The starting design was an 84-residue minibinder modelled with its first two helices lying against a putative restriction endonuclease domain-containing protein from Nitrobacteraceae. All structures and binding outcomes described here were computed, and none has experimental support.

Target sequence: MNIKVDQAAVTPEQFFSWVTAQEERYELVDGEVVMMAGAGRRHDAIVVNLTAALHAQTRRGPCQTFTGDTYVVTSPSTRRMPDLGVDCGKPDEDSLVADRPALLVEVLSPTTGGFDVTVKLAEYQALRCLDYILFIDTDSPNVHLYSRDADGAWTDAVLKGLDAVIRLDKLNVTLELRDVYAGLEFRPRPRLVE

Starting design: SRRERRIRRIRRRLRQVVTAGELVRGFVENGEAKLHEARTQYEELVEALAELKRQADEVGFAPFARVYNAARQALAELKAALDA

Modelled complex:
């Protein structure tokens, strides 16, 4: 017996009318309301560091840094809420949705599965205005950067360690992992006794 | 109920496999993705599909057969695009 897939499908209009009255954060994923997991202190610290660095470098240009209260439209039935982003569209203080996101950032918990990352990556890569996607680990100083080249194709790089640098040249932004992870401690490697 | 929430979650994630598979296939066919990255995405989706089947079997596989078959087909088409 098949259960109808769209019996409780929620439209974006219904979702936005409902979600603004809620205490928790939600995404709309293929017509289904999904509660977002709570963030930990490491996640919050990284978001604060990134927000400060992005804002300082974008505030005098045409693009605006946004945080995890702005939605991104990835399909007619999906509204994502990334941890951070940069919107290079027209400012609209009344909109809940980014106009032309150029950068989307996801700060990953240790429990985030590869499936969730793969699905979000495919959705974000389909956004024609998007130039950069960042996935940022919380438990290690590792970042995965996806960049759209001049031909519209995506390339990627894994950046490891506090000395690494994220270069977002289309946005005139440079992010040093030392600054991204400022105030966080990582388990040291065992040292050879000399 | 808890079972009903599990069913909705499994069905949603199966549909996500379909959608992601179709998107990645399009990127490959249009020359918009590096094949190495697209193969990595394919492998993640295949692993997810196997796990979702196991979970669906735990709650009664029949309710998900149509969506599961759509997910299998989407990944088969992606695989074919990667091999072309």
């Amino acid at each position: 017996m098949n259960i109808k897939v769209d019996q409780a499908a929620v439209t974006p209009e219904q979702f936005f009318s409902w979600v603004t009255a809620q205490e928790e954060r939600y995404e709309l994923v293929d017509g289904e309301v999904v509660m977002m997991a709570g963030a930990g202190r490491r996640h919050d610290a990284i978001v604060v560091n990134l927000t400060a660095a992005l804002h300082a470098q974008t505030r005098r240009g045409p693009c605006q840094t946004f945080t995890g209260d702005t939605y991104v439209v990835t399909s007619p039935s999906t509204r994502r809420m990334p941890d951070l982003g940069v919107d290079c569209g027209k400012p609209d203080e009344d909109s809940l949705v980014a106009d032309r996101p150029a950068l989307l950032v996801e700060v990953l918990s240790p429990t985030t599965g590869g499936f969730d990352v793969t699905v979000k990556l495919a959705e974000y890569q389909a956004l024609r205005c998007l130039d950069y996607i960042l996935f940022i680990d919380t438990d290690s100083p590792n970042v995965h950067l996806y960049s759209r080249d001049a031909d519209g194709a995506w390339t990627d790089a894994v950046l490891k360690g506090l000395d690494a640098v994220i270069r977002l040249d289309k946005l005139n932004v440079t992010l040093e992992l030392r600054d991204v992870y400022a105030g966080l401690e990582f388990r040291p490697r065992p040292r050879l006794v000399e | 109920s808890r079972r009903e929430r599990r069913i909705r979650r499994i069905r949603r994630r199966l549909r996500q496999v379909v959608t992601a598979g179709e998107l990645v296939r399009g990127f490959v066919e249009n020359g918009e993705a590096k094949l190495h990255e697209a193969r990595t995405q394919y492998e993640e989706l295949v692993e997810a599909l196997a796990e979702l089947k196991r979970q669906a079997d735990e709650v009664g596989f029949a309710p998900f057969a149509r969506v599961y078959n759509a997910a299998r087909q989407a990944l088969a088409e992606l695989k074919a695009a990667l091999d072309a």

At the center of the interface, binder residues R13, Q16 and V17 of helix 1 and L45 and A48 of helix 2 surrounded F115, a residue in a target helix. On one flank, binder R12 and R15 formed salt bridges with target E32 and D30. On the other, the binder's connecting loop and the start of helix 2 met the target strand carrying W154, T155 and D156. Each step made one substitution in the parent, meaning the best design at that point.

In step 1, once R12K was made, the binder was predicted to grip the target far more loosely than the parent. The helix 1 arginine had rested against target V29, E32 and V34 while pairing with the E32 carboxylate. The variant could not be placed reliably on the target. Since lysine retained the positive charge, the reach and flat guanidinium group of arginine probably mattered.

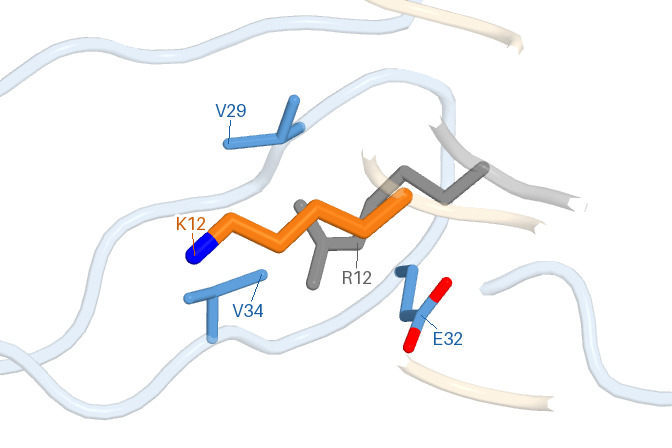
R12K overlaid on the parent's pose near target V29, E32 and V34, with the old side chain gray, the new one orange and target residues blue. These views use one predicted model apiece and draw its polar contacts as dashes; the discussion ignores those that don't recur across predictions.

In step 2, Q16E made predicted binding far worse. The helix 1 glutamine had contacted target V29, F115 and V119, and no dependable binding mode emerged with glutamate. The two are similar in shape, which suggested a penalty for burying a charge among nonpolar residues.

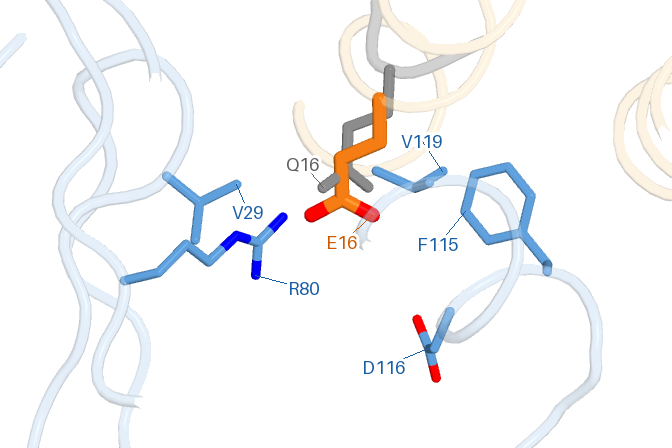
Q16E overlaid on the parent's pose, with target V29, R80, F115, D116 and V119.

The L45Q form of step 3 was computed to perform far worse than the parent. Leucine on helix 2 had packed against target F115 and T118, whereas the variant's position on the target was uncertain. A polar amide was presumably a poor replacement for hydrocarbon beside the aromatic ring. The starting design remained the parent.

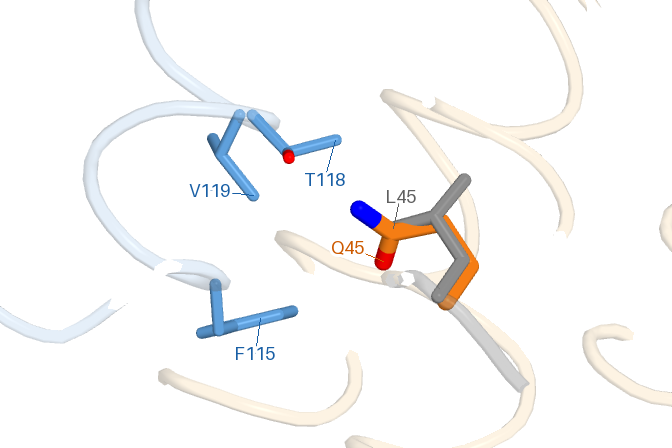
L45Q overlaid on the parent's pose, with target F115, T118 and V119.

For the binder carrying E44T in step 4, predicted association was strongly favored over the parent. Glutamate on helix 2 had touched target G114 and T118. Threonine kept only the G114 contact in this model, and binder Q16 lost contact with target V29, so the contacts did not explain the gain. A short, neutral side chain may have been easier to accommodate against the target helix than a long, charged one. E44T was carried forward.

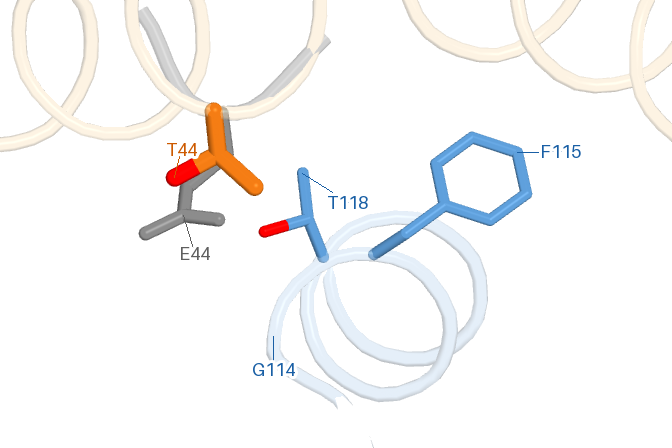
E44T beside target G114, F115 and T118.

With S1G made in step 5, the binder was expected to hold the target about as tightly as the new parent. Neither serine nor glycine at the binder's N-terminus made a lasting target contact, consistent with a position outside the interface. The substitution was not kept.

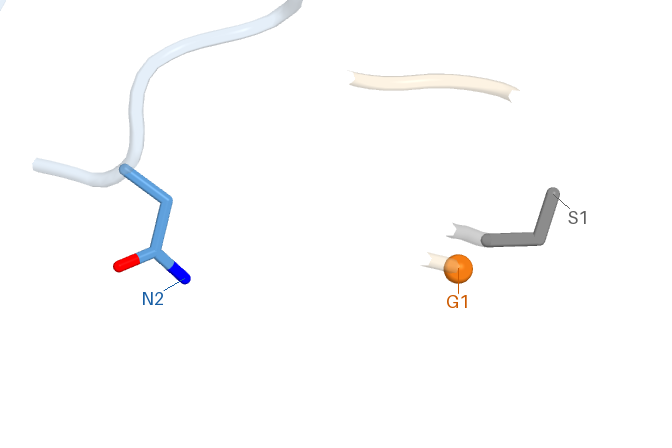
S1G shown with target N2.

In step 6, Q41D weakened modelled binding and was dropped. Glutamine on helix 2 had lain against target T118 and L121, but aspartate reached only T118, and binder T44 lost its contact with target G114. The shorter side chain probably filled the site less well while bringing a charge close to nonpolar surface.

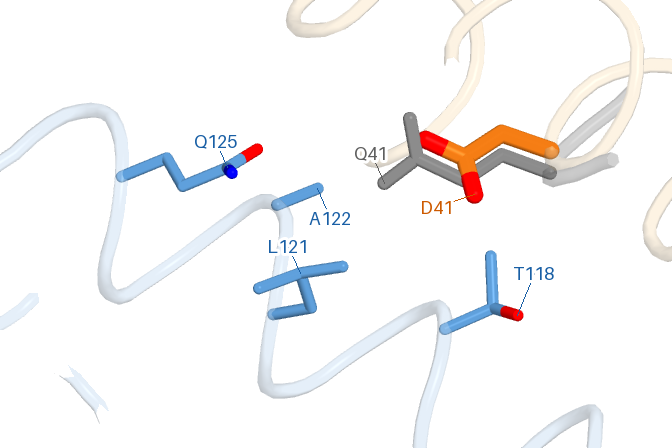
Q41D with target T118, L121, A122 and Q125.

The R8Y form of step 7 performed worse than the parent in the prediction and was also dropped. The helix 1 arginine had only grazed target Q7 and E32, while tyrosine settled against target D6. The added packing did not account for the decline, which may have reflected the loss of a positive charge near acidic target residues.

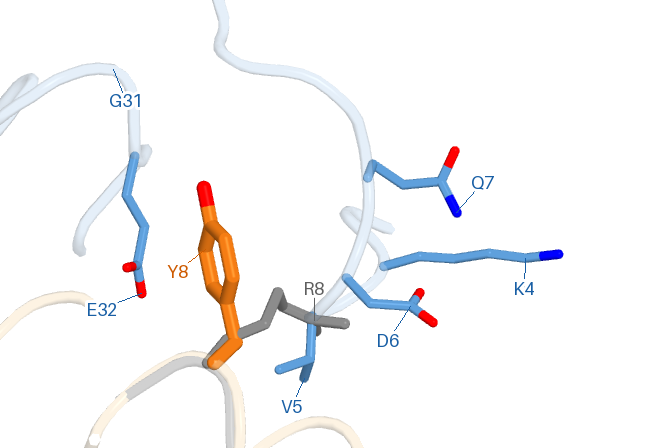
R8Y near target V5, D6, Q7 and E32.

With E37I in step 8, computed association was favored over the parent. Glutamate, early in helix 2, had contacted and hydrogen-bonded to target Y146, but sat close to the like charge of target D156. Isoleucine packed across target Y146, W154, T155 and D156. Binder K34 also gained a backbone hydrogen bond with target W154, and binder Q41 a hydrogen bond to target Q125. Relief of repulsion and broader packing plausibly helped seat this end of the binder. The variant, carrying both E44T and E37I, became the parent.

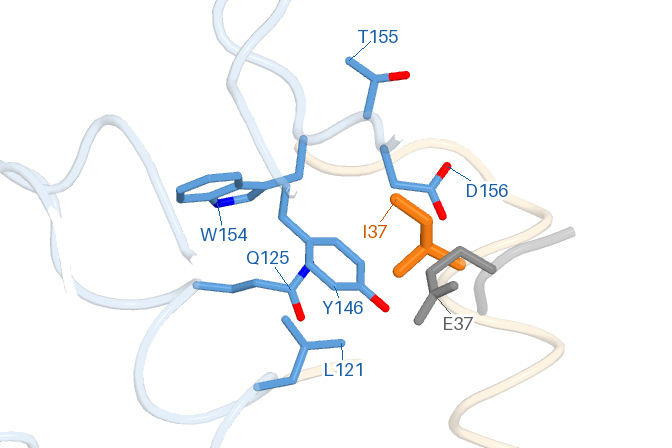
E37I with target Q125, Y146, W154, T155 and D156.

After R13M in step 9, the predicted grip was about as tight as that of the parent, which was retained. Both side chains at this helix 1 position leaned on target F115, and in the variant binder R8 gained a hydrogen bond to the backbone of target D6. Methionine apparently stood in for the aliphatic part of arginine.

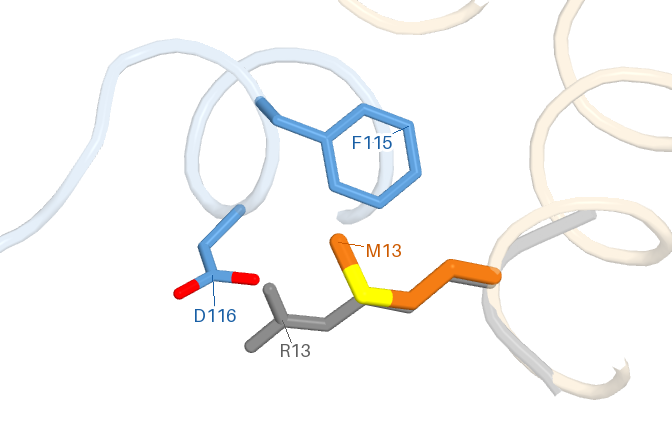
R13M beside target F115 and D116.

In step 10, I37K made the binder bind far worse in the model, so isoleucine stayed. Lysine formed a salt bridge with target D156 but gave up the packing against Y146, W154 and T155. Hydrogen bonds from binder K34, H36 and Q41 to target W154, D156 and Q125, respectively, also disappeared. Both glutamate and lysine ranked below isoleucine, suggesting that nonpolar packing mattered more here than charge pairing.

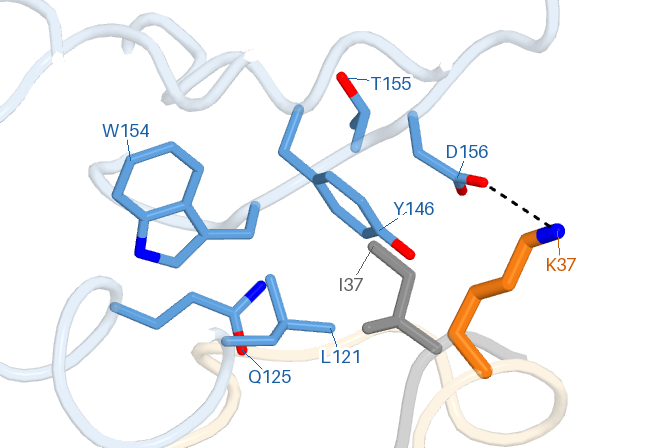
I37K with target Q125, Y146, W154, T155 and D156.

The R13E form of step 11 was predicted to perform on a par with the parent and was not adopted. Glutamate still touched target F115 despite lying near the negative charge of D116, although binder Q16 lost its own F115 contact. Together with R13M, this implied that the charge at position 13 had little influence.

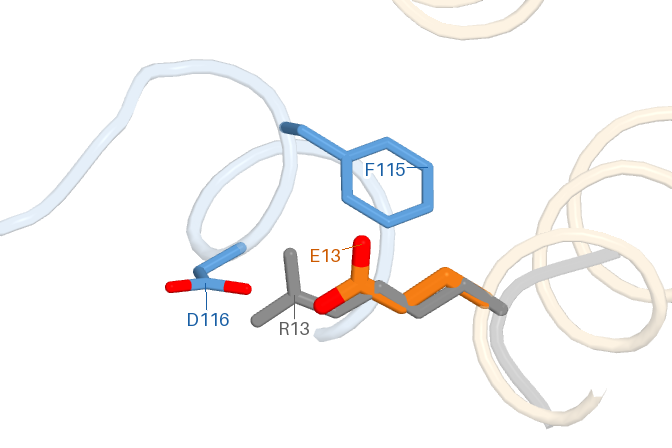
R13E beside target F115 and D116.

For the binder carrying E32L in step 12, modelled association matched the parent, which stayed unchanged. This binder loop residue formed a backbone-to-backbone hydrogen bond with target W154 before and after the substitution. Such a bond needs no particular side chain, which probably explained the tolerance.

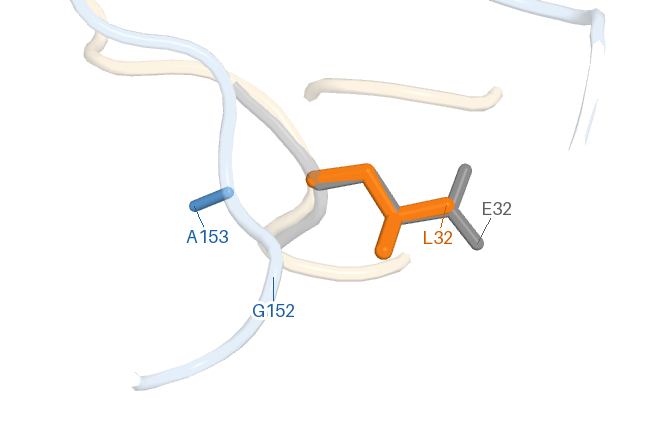
Binder E32L near target G152 and A153.

Once F27D was made in step 13, the binder was expected to grip about as firmly as the parent. The helix 1 phenylalanine had covered target A122, Q125 and A126, whereas aspartate merely brushed Q125. Binder L23 gained a contact with target E123. Either that contact compensated or the ring had contributed little. The substitution was not carried forward.

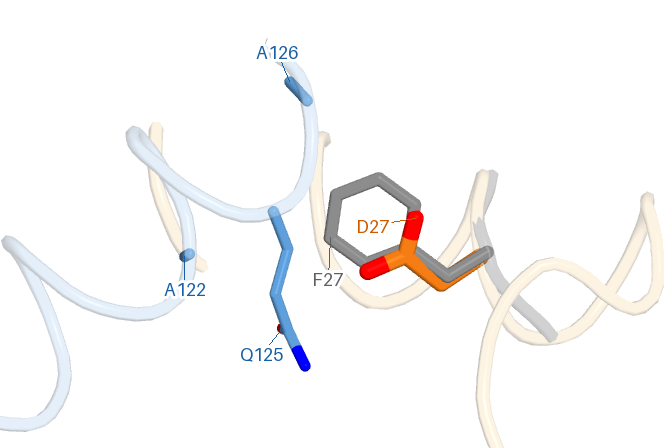
F27D with target A122, Q125 and A126.

In step 14, A48W made no appreciable difference to predicted binding and was set aside. Alanine and tryptophan at this helix 2 position both contacted target F115. There seemed to be room for the large ring, but it found no additional partner.

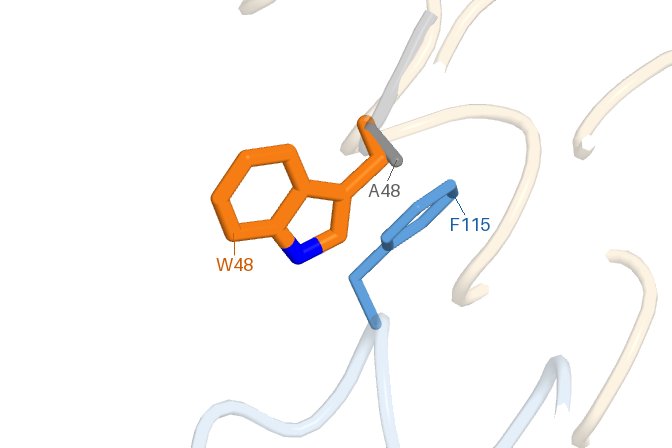
A48W beside target F115.

The I37V form of step 15 was computed to perform about as well as the parent and did not replace it. Valine kept the contacts with target Y146, T155 and D156 and lost the one with W154. A smaller branched, nonpolar side chain therefore appeared sufficient.

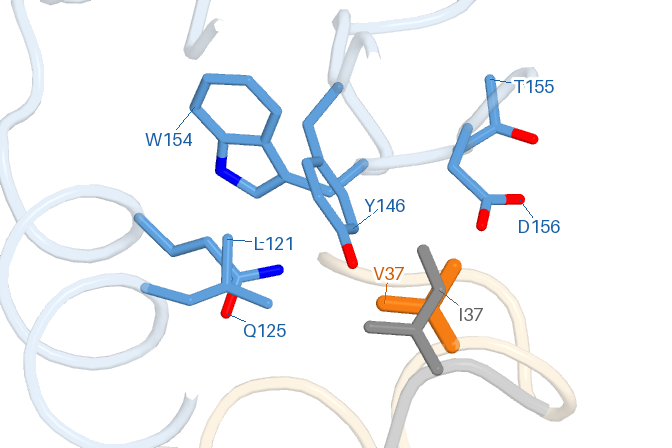
I37V with target Y146, W154, T155 and D156.

The best design overall carried E44T and E37I. Its interface was modelled with confidence, and its predicted binding was far better than that of the starting design.

Final design: SRRERRIRRIRRRLRQVVTAGELVRGFVENGEAKLHIARTQYETLVEALAELKRQADEVGFAPFARVYNAARQALAELKAALDA

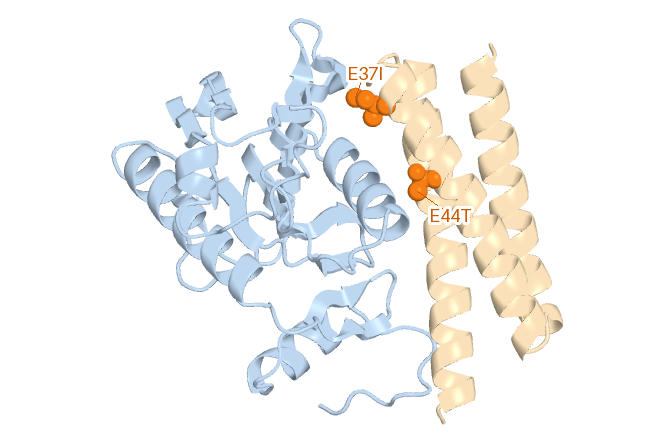
The whole final complex, with the target pale blue, the binder pale orange and the substituted side chains T44 and I37 as orange spheres.

Taken together, the predictions favored a binder that met the target helix around F115 and T118 with uncharged side chains: glutamine at binder positions 16 and 41, leucine at 45, and threonine at 44, which rested on T118 in the final model. On the flanks they favored arginine at 12 against target V29, E32 and V34, arginine over tyrosine at 8, and isoleucine or valine at 37 against target Y146 and the strand bearing D156. Binder positions 1, 13, 27, 32 and 48 tolerated the substitutions tried. The choices to avoid, by these predictions, were acidic residues at 16, 41 and 44, a polar amide at 45, lysine at 12, and a charge of either sign at 37, even one able to form a salt bridge.